# Tuning a minibinder against a NUMOD4 domain-containing protein

A phenylalanine sits beside a proline and an isoleucine on one loop of the target, a NUMOD4 domain-containing protein. Near this nonpolar patch lie a loop rich in charged residues and a basic helix.

Target sequence: MTNIVMTDEIWKDIEGYDGRYMVSNYGRVKNCQRNKLMSCSVKSATGYREVCLQHPIFGQKNLLVHRLVAFAFIPNPDNLPCVNHIDEVRSNSHSINLEWCTYQYNNEYSQSKVVMFISPLDEVVEVKCLRRFCRENNLDQSAMRLVLLGKRVQHKGWRSCNA

Starting 80-residue binder: DDEDEEYRAFLLRIFEFLFERYRRTDDEDERRALIQRMKEVTRELAESLPREARRETLKLAEMDNESFMRFVEMVLGRPQ

Here is the predicted structure of the unmutated complex.
């Protein structure tokens, strides 16, 4: 049964809450006393999905669902602080989409993918780390990301290869 | 009782202070001592709780150090 597979929904206790709450590998949270799913809202400022849990001594806490999933389902032997979303969709808390990582890795993850631009001189340029590239070339990383997504035509003459 | 609520708030502030020190030190002996102090504060907080919540809270203090700190990081930590 080694390949039962992340497609089945699996539920685990959220440790430290004495069986009061469970989290699934799909990023759902339930109140076990009421057997009811918890409302998990997406915070517009960050894009992260949050849930409000009650603890007898720490009180009401808004916790990040992707971190609850990672604590429950993903081993962290190196005690890394951050949880990265592999597909870069911050509301996708499915366990297969998550990995423990350093602060630096998490901040630079989207730039480690190879992307292609057309330069202001009409040359195709391969970019391996978008954040570093933008820093070194005085470009706005957010604007360059919008160009890649097809939501912006150009930034300082830089254009998408496929737009 | 207002006095009980103020004492609980004081204990929670102490807990958070201990956690802050824990995060800043590289000394393993100091880290271990800070964990024990956080567990002691947890036990003191349990004294102010109804019986069922008291039992739940005491279970936290009885966890091994790694599990206890994993929980503390989950609840009080702020990394993304």
């Amino acid at each position: 049964m080694t390949n039962i597979v992340m497609t089945d929904e699996i539920w685990k206790d959220i440790e430290g809450y004495d069986g009061r709450y469970m989290v699934s590998n799909y990023g759902r949270v339930k109140n076990c006393q009421r057997n009811k799913l918890m409302s998990c809202s997406v915070k517009s400022a960050t894009g992260y999905r949050e849930v409000c849990l009650q603890h007898p001594i720490f009180g009401q806490k808004n916790l990040l669902v992707h971190r609850l999933v990672a604590f429950a389902f993903i081993p962290n032997p190196d005690n890394l602080p951050c949880v990265n979303h592999i597909d870069e969709v911050r509301s996708n808390s499915h366990s297969i989409n998550l990995e423990w990582c350093t602060y630096q890795y998490n901040n630079e993850y989207s730039q480690s993918k190879v992307v292609m631009f057309i330069s202001p001189l009409d040359e195709v340029v391969e970019v391996k780390c978008l954040r570093r590239f933008c820093r070194e070339n005085n470009l706005d990383q957010s604007a360059m990301r919008l160009v890649l997504l097809g939501k912006r035509v150009q930034h300082k003459g830089w254009r998408s290869c496929n737009a | 009782d207002d006095e009980d609520e103020e004492y609980r708030a004081f204990l929670l502030r102490i807990f958070e202070f201990l956690f802050e020190r824990y995060r800043r030190t590289d000394d393993e002996d100091e880290r271990r001592a800070l964990i024990q102090r956080m567990k002691e504060v947890t036990r003191e907080l349990a004294e102010s709780l109804p019986r069922e919540a008291r039992r739940e809270t005491l279970k936290l203090a009885e966890m091994d150090n790694e599990s206890f700190m994993r929980f503390v990081e989950m609840v009080l930590g702020r990394p993304q």

All structures and outcomes here were computed, and none was checked by experiment. Each variant was built from and compared with the reference, the best design up to that point. Changes always refer to the binder.

At the start, the binder's fourth helix laid Phe71 and Met74 against the target's Tyr17 and its neighbors. Helix 3 formed salt bridges with the target's Asp18 and Arg20, and the binder's tail reached the target's Tyr48 and Val83.

## Arg70Tyr + Glu73Leu

This variant was far inferior by the score, and no reliable binding mode was predicted. In helix 4, Arg70 had paired with the target's Glu15 and rested on the target's Phe71, while Glu73 only grazed the surface. Tyrosine cannot replace that charge pair, a plausible but unisolated cause.

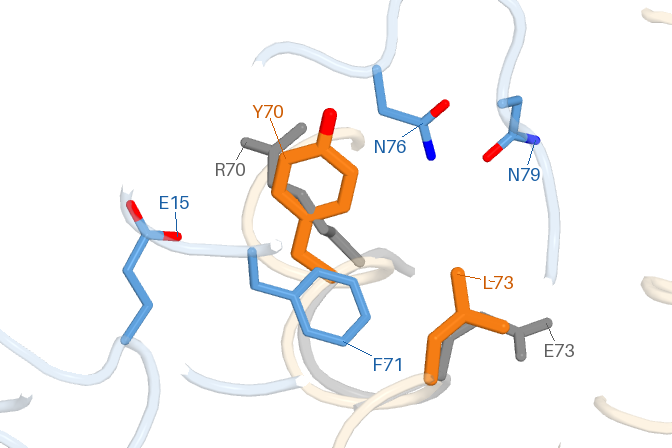
Arg70Tyr + Glu73Leu near the target's Glu15 and Phe71, with old side chains gray, new ones orange and target residues blue. Only one of the repeated predictions is pictured each time, with dashes for its possible hydrogen bonds; the text counts only contacts that most of the models share.

## Thr57Pro + Met74Arg

The pair scored far below the reference and left the complex without a dependable model. Thr57 had touched the target's Ile57, and Met74 had nestled among the target's Ile14, Tyr17, Leu68 and Phe71. Proline can disrupt a helix and arginine suits a greasy pocket poorly, so either could have been responsible.

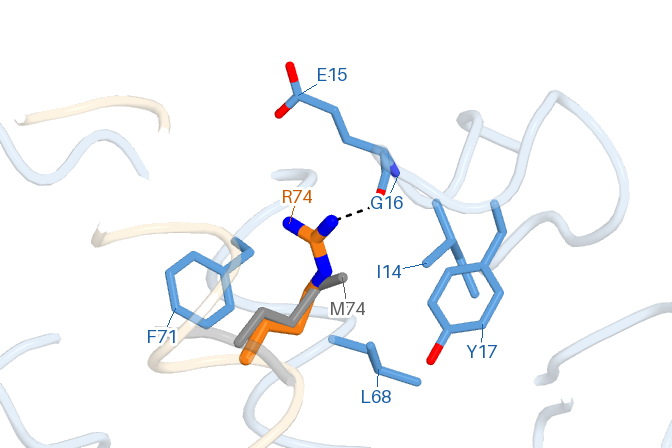
Met74Arg with the target's Ile14, Tyr17, Leu68 and Phe71.

## Leu45Met

Leu45Met was superior by the score and became the reference. Both side chains packed from helix 2 against the target's Ile57. With no new partner to explain the gain, flexible methionine may simply have fitted better.

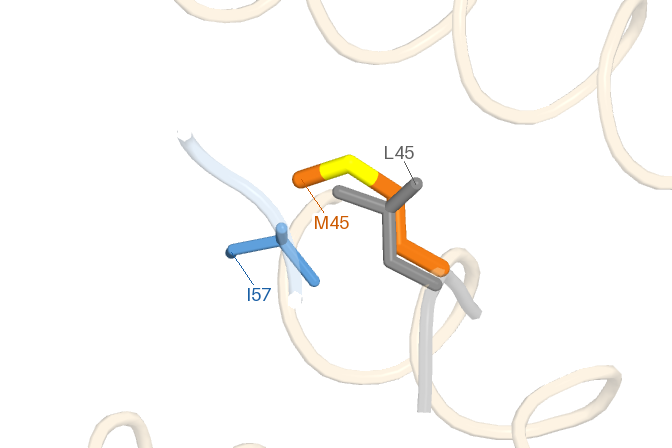
Leu45Met beside the target's Ile57.

## Ser67Asn

The score judged this change far inferior. Serine and asparagine alike only brushed the target's Glu15 from helix 4. Elsewhere, Ala53 left the target's Pro56, and Pro79 lost its packing on the target's Pro81 and its backbone hydrogen bond to the target's Arg67. Asparagine's weaker helix preference may have shifted the binder.

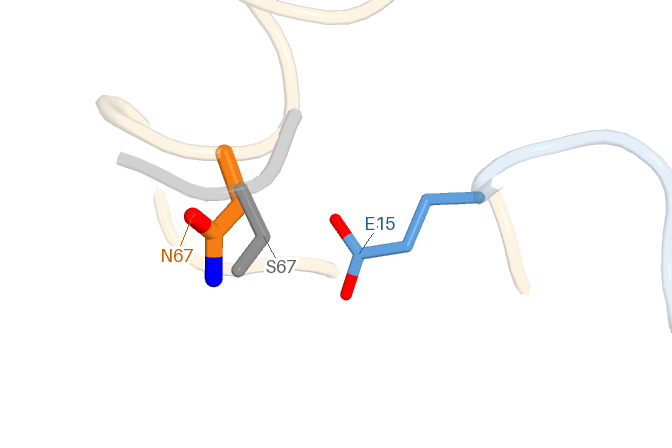
Ser67Asn near the target's Glu15.

## Arg55Glu + Pro79His

Together these proved superior, and both were carried forward. In helix 3, Arg55 had skimmed the target's Asp18, whereas glutamate made no lasting contact. In the tail, His79 kept proline's packing on the target's Pro81 and Tyr103, and traded the backbone bond to Arg67 for a hydrogen bond to Tyr103. Binder Gln80 also gained a backbone bond to the target's His66. The tail seemed the likelier source of the gain.

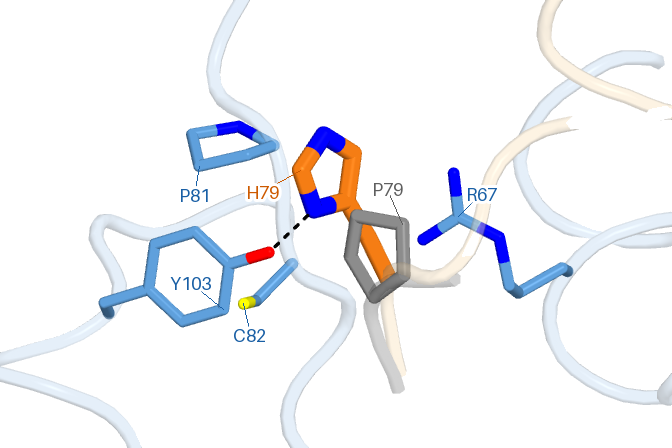
Pro79His among the target's Arg67, Pro81, Cys82 and Tyr103.

## Ala53Leu + Glu56Asn + Met74Val

This combination ranked far lower. Leu53, like alanine, hardly reached the target's Pro56. Asn56 hydrogen-bonded to the target's Asp18 but gave up the salt bridge with Arg20, and binder Lys59 lost its own bridge to Asp18. Of methionine's pocket partners, the shorter Val74 retained only the target's Phe71. Both the lost charge pairs and the underfilled pocket probably mattered.

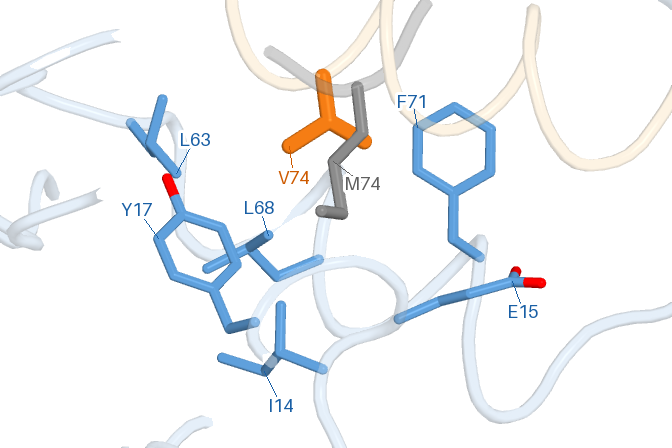
Met74Val with the target's Ile14, Tyr17, Leu68 and Phe71.

## Glu16Arg

A far inferior score followed this charge reversal in helix 1. Glu16 had made no persistent contact, but arginine came close to the target's Lys61, suggesting repulsion. Binder His79 also moved from the target's Pro81 and Tyr103 toward Leu64 and Arg67.

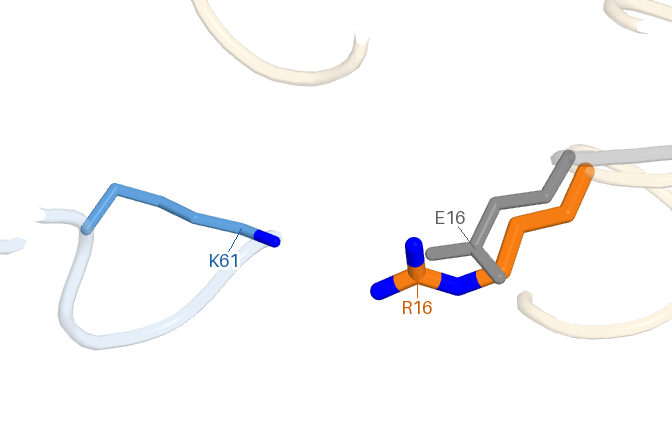
Glu16Arg near the target's Lys61.

## Glu6Arg + Glu55Arg + Thr57Val

The trio was superior by the score and formed the next reference, restoring the original Arg55. Positions 6 and 55 had no stable target contact before or after. Val57 kept threonine's contact with the target's Ile57 and added Pro56, while binder Met63 packed on the target's Glu15. Replacing a hydroxyl with a methyl suits this nonpolar loop, although valine's contribution was not isolated.

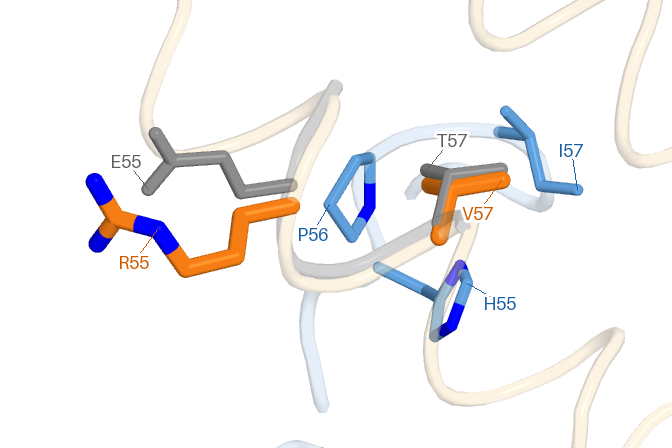
Thr57Val and Glu55Arg near the target's His55, Pro56 and Ile57.

## Ala53Phe + Glu56Ile

These helix 3 changes fell far short of the reference. Phe53 added the target's Arg20 to alanine's contact with Pro56, and Ile56 spread over the target's Tyr17, Asp18, Arg20 and Pro56. However, the Arg20 salt bridge vanished, and binder Met74 slipped off Tyr17. Extra nonpolar contact apparently made a poor substitute beside charged groups.

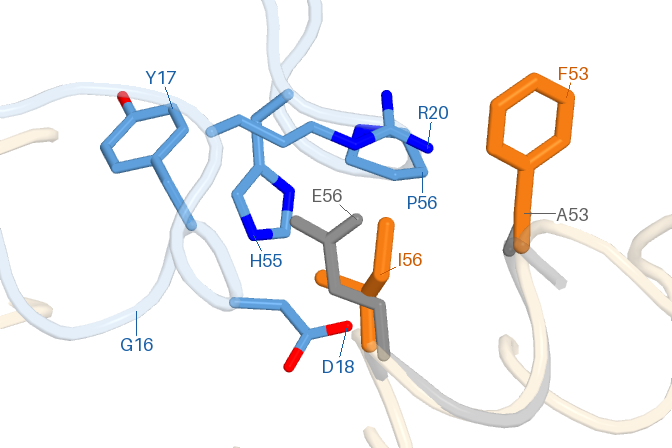
Glu56Ile and Ala53Phe with the target's Tyr17, Asp18, Arg20 and Pro56.

## Glu56Asp + Val57Ile + Gln80Trp

The result was far inferior by the score. Asp56 kept the bridge to the target's Arg20 but no longer reached Pro56, and binder Ile57 retained valine's partners. Gln80 had hydrogen-bonded to the target's Tyr48 and, through its backbone, to Arg67 and Val83. Tryptophan lost all of these and lay on the target's Tyr103, which His79 vacated. The displaced tail was a likely contributor.

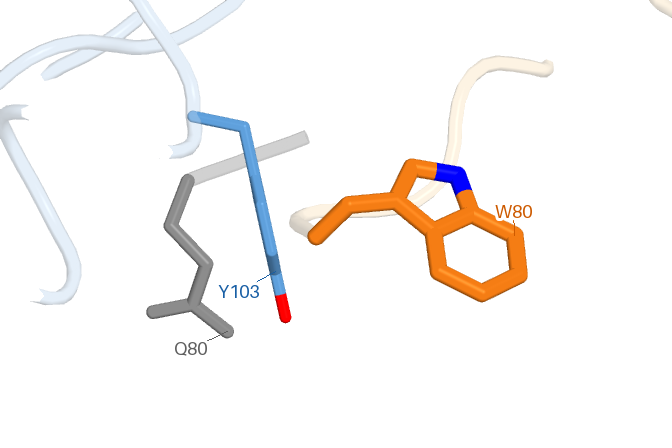
Gln80Trp by the target's Tyr103, with the old binder laid onto the new pose.

## Leu49Tyr + Phe71Thr + Gln80Tyr

By the score, this set was far inferior. Loop residue Leu49 had scarcely met the target, whereas tyrosine hydrogen-bonded to the backbone of the target's Pro56. Tyr80 preserved the tail's backbone bonds and its packing on the target's Tyr48, though not the hydrogen bond to that residue. Binder Phe71 had spanned the target's Gly16, Tyr17, His55 and Phe58, but threonine touched only Gly16. Removing that central ring was the most plausible cost.

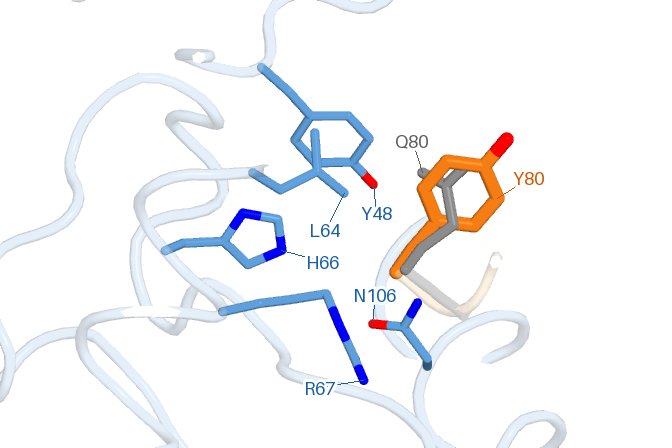
Gln80Tyr with the target's Tyr48, His66 and Arg67.

## Glu56Arg

Alone, this change was inferior to the reference. Glutamate had bridged to the target's Arg20 despite lying near Asp18. Arginine touched both but formed no salt bridge and placed like charge beside Arg20, while binder Ala53 lost the target's Pro56. This suggested that pairing with Arg20 outweighed the nearby acid.

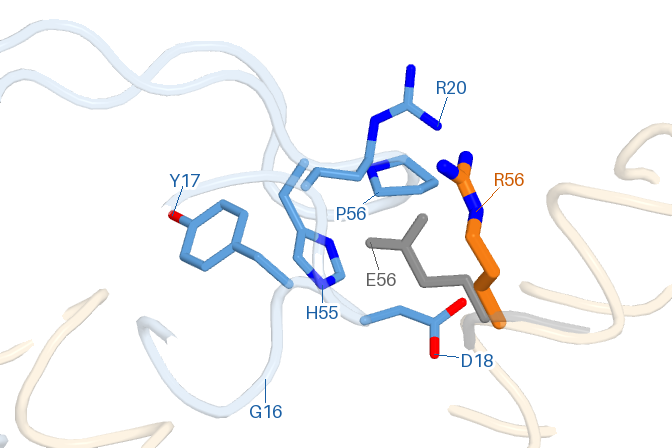
Glu56Arg with the target's Asp18, Arg20 and Pro56.

## Tyr7Arg

Tyr7Arg came out superior and was kept. Neither residue made a lasting contact from helix 1, so the interface contacts did not explain the gain.

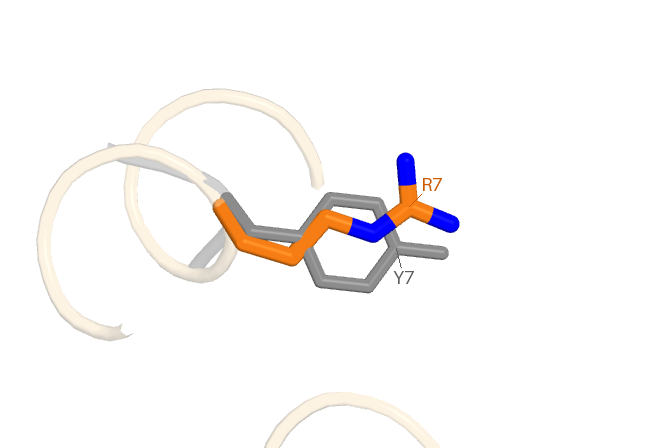
Tyr7Arg, with no target residue close enough to be drawn.

## Leu49Glu

The variant scored far worse than the reference. Leucine had only grazed the target's Pro56 and Ile57, while glutamate packed on Ile57. Holding an unpaired charge against that nonpolar side chain was probably unfavorable.

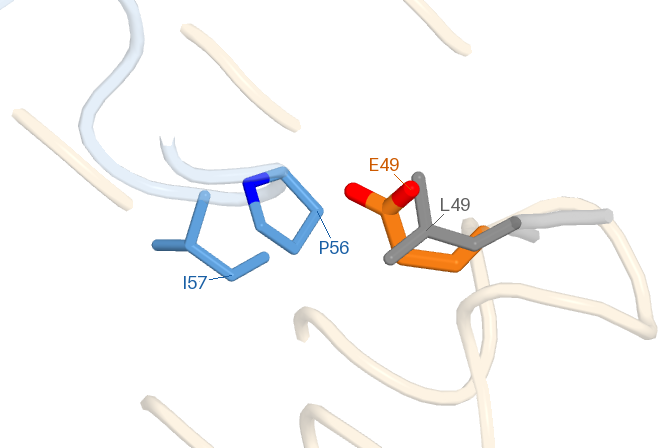
Leu49Glu beside the target's Pro56 and Ile57.

## Gln80Met

This change was about level by the score, so Gln80 stayed. Methionine lost the hydrogen bonds to the target's Tyr48 and His66, yet kept the Tyr48 packing and the backbone pairing with Val83. Those retained contacts appeared to matter more than glutamine's amide.

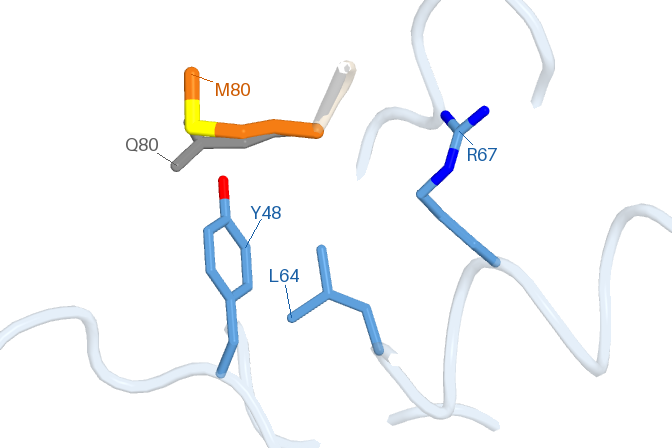
Gln80Met with the target's Tyr48, Leu64 and Arg67.

## Ala53Leu + Leu76Glu + His79Ile

The score placed this variant far beneath the reference. Leu53 touched the target's Pro56, as alanine had. Ile79 kept histidine's Pro81 contact and backbone bond to Arg67, and added packing on the target's Arg67, Cys82 and Tyr103. At the end of helix 4, Glu76 gained a salt bridge with the target's Lys61 but put a charge where leucine had covered Phe58. That mismatch may have outweighed the additions, though the three changes were not separated.

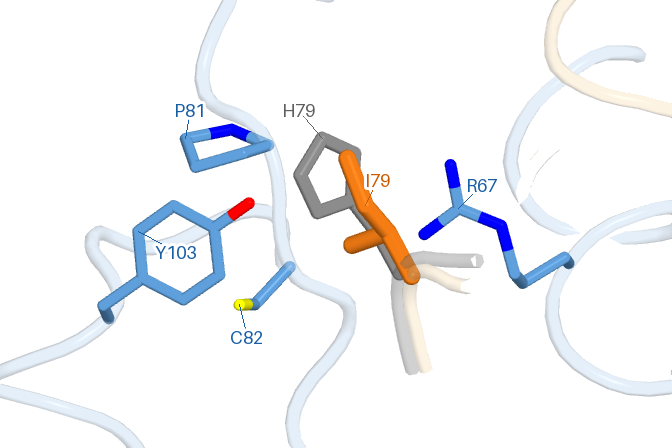
His79Ile among the target's Arg67, Pro81, Cys82 and Tyr103.

## The resulting design

The best design was the Tyr7Arg variant, carrying Glu6Arg + Tyr7Arg + Leu45Met + Thr57Val + Pro79His. It was far superior to the start by the score, with a confidently predicted interface.

Final sequence: DDEDERRRAFLLRIFEFLFERYRRTDDEDERRALIQRMKEVTREMAESLPREARREVLKLAEMDNESFMRFVEMVLGRHQ

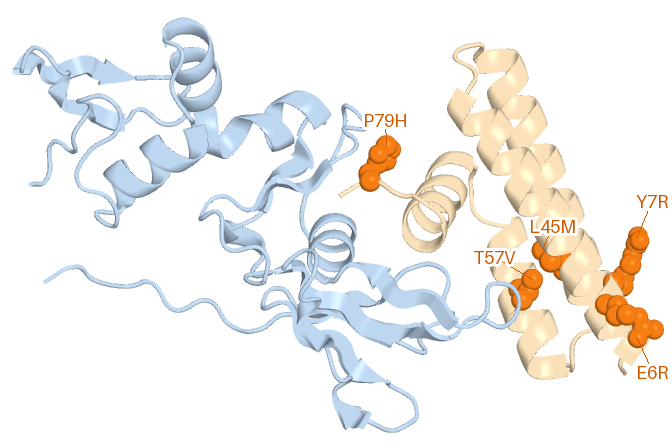
The final complex, with the target pale blue, the binder pale orange and side chains that differ from the start as orange spheres.

## What the target wants

The predictions favored a nonpolar core, with the binder's aromatic Phe71 over the target's Tyr17 and Phe58 and the long Met74 in the pocket by Ile14 and Leu68. Binder Leu12, Phe15, Val75 and Leu76 also covered the target's Phe58, while Met45 and Val57 met its Ile57.

Around that core, they favored complementary charges: binder Glu56 with the target's Arg20, Lys59 with Asp18, and Arg70 with Glu15. The tail did well with histidine at 79, and with glutamine or methionine at 80 lying on the target's Tyr48 and pairing with the Val83 backbone.

The models argued against positive charge at binder positions 16 and 56, glutamate at 49 and asparagine at 67. Less certainly, since these came in combinations, they disfavored shrinking 71 or 74, charging 74 or 76, and enlarging Ala53. Added contacts alone did not reliably improve predicted binding.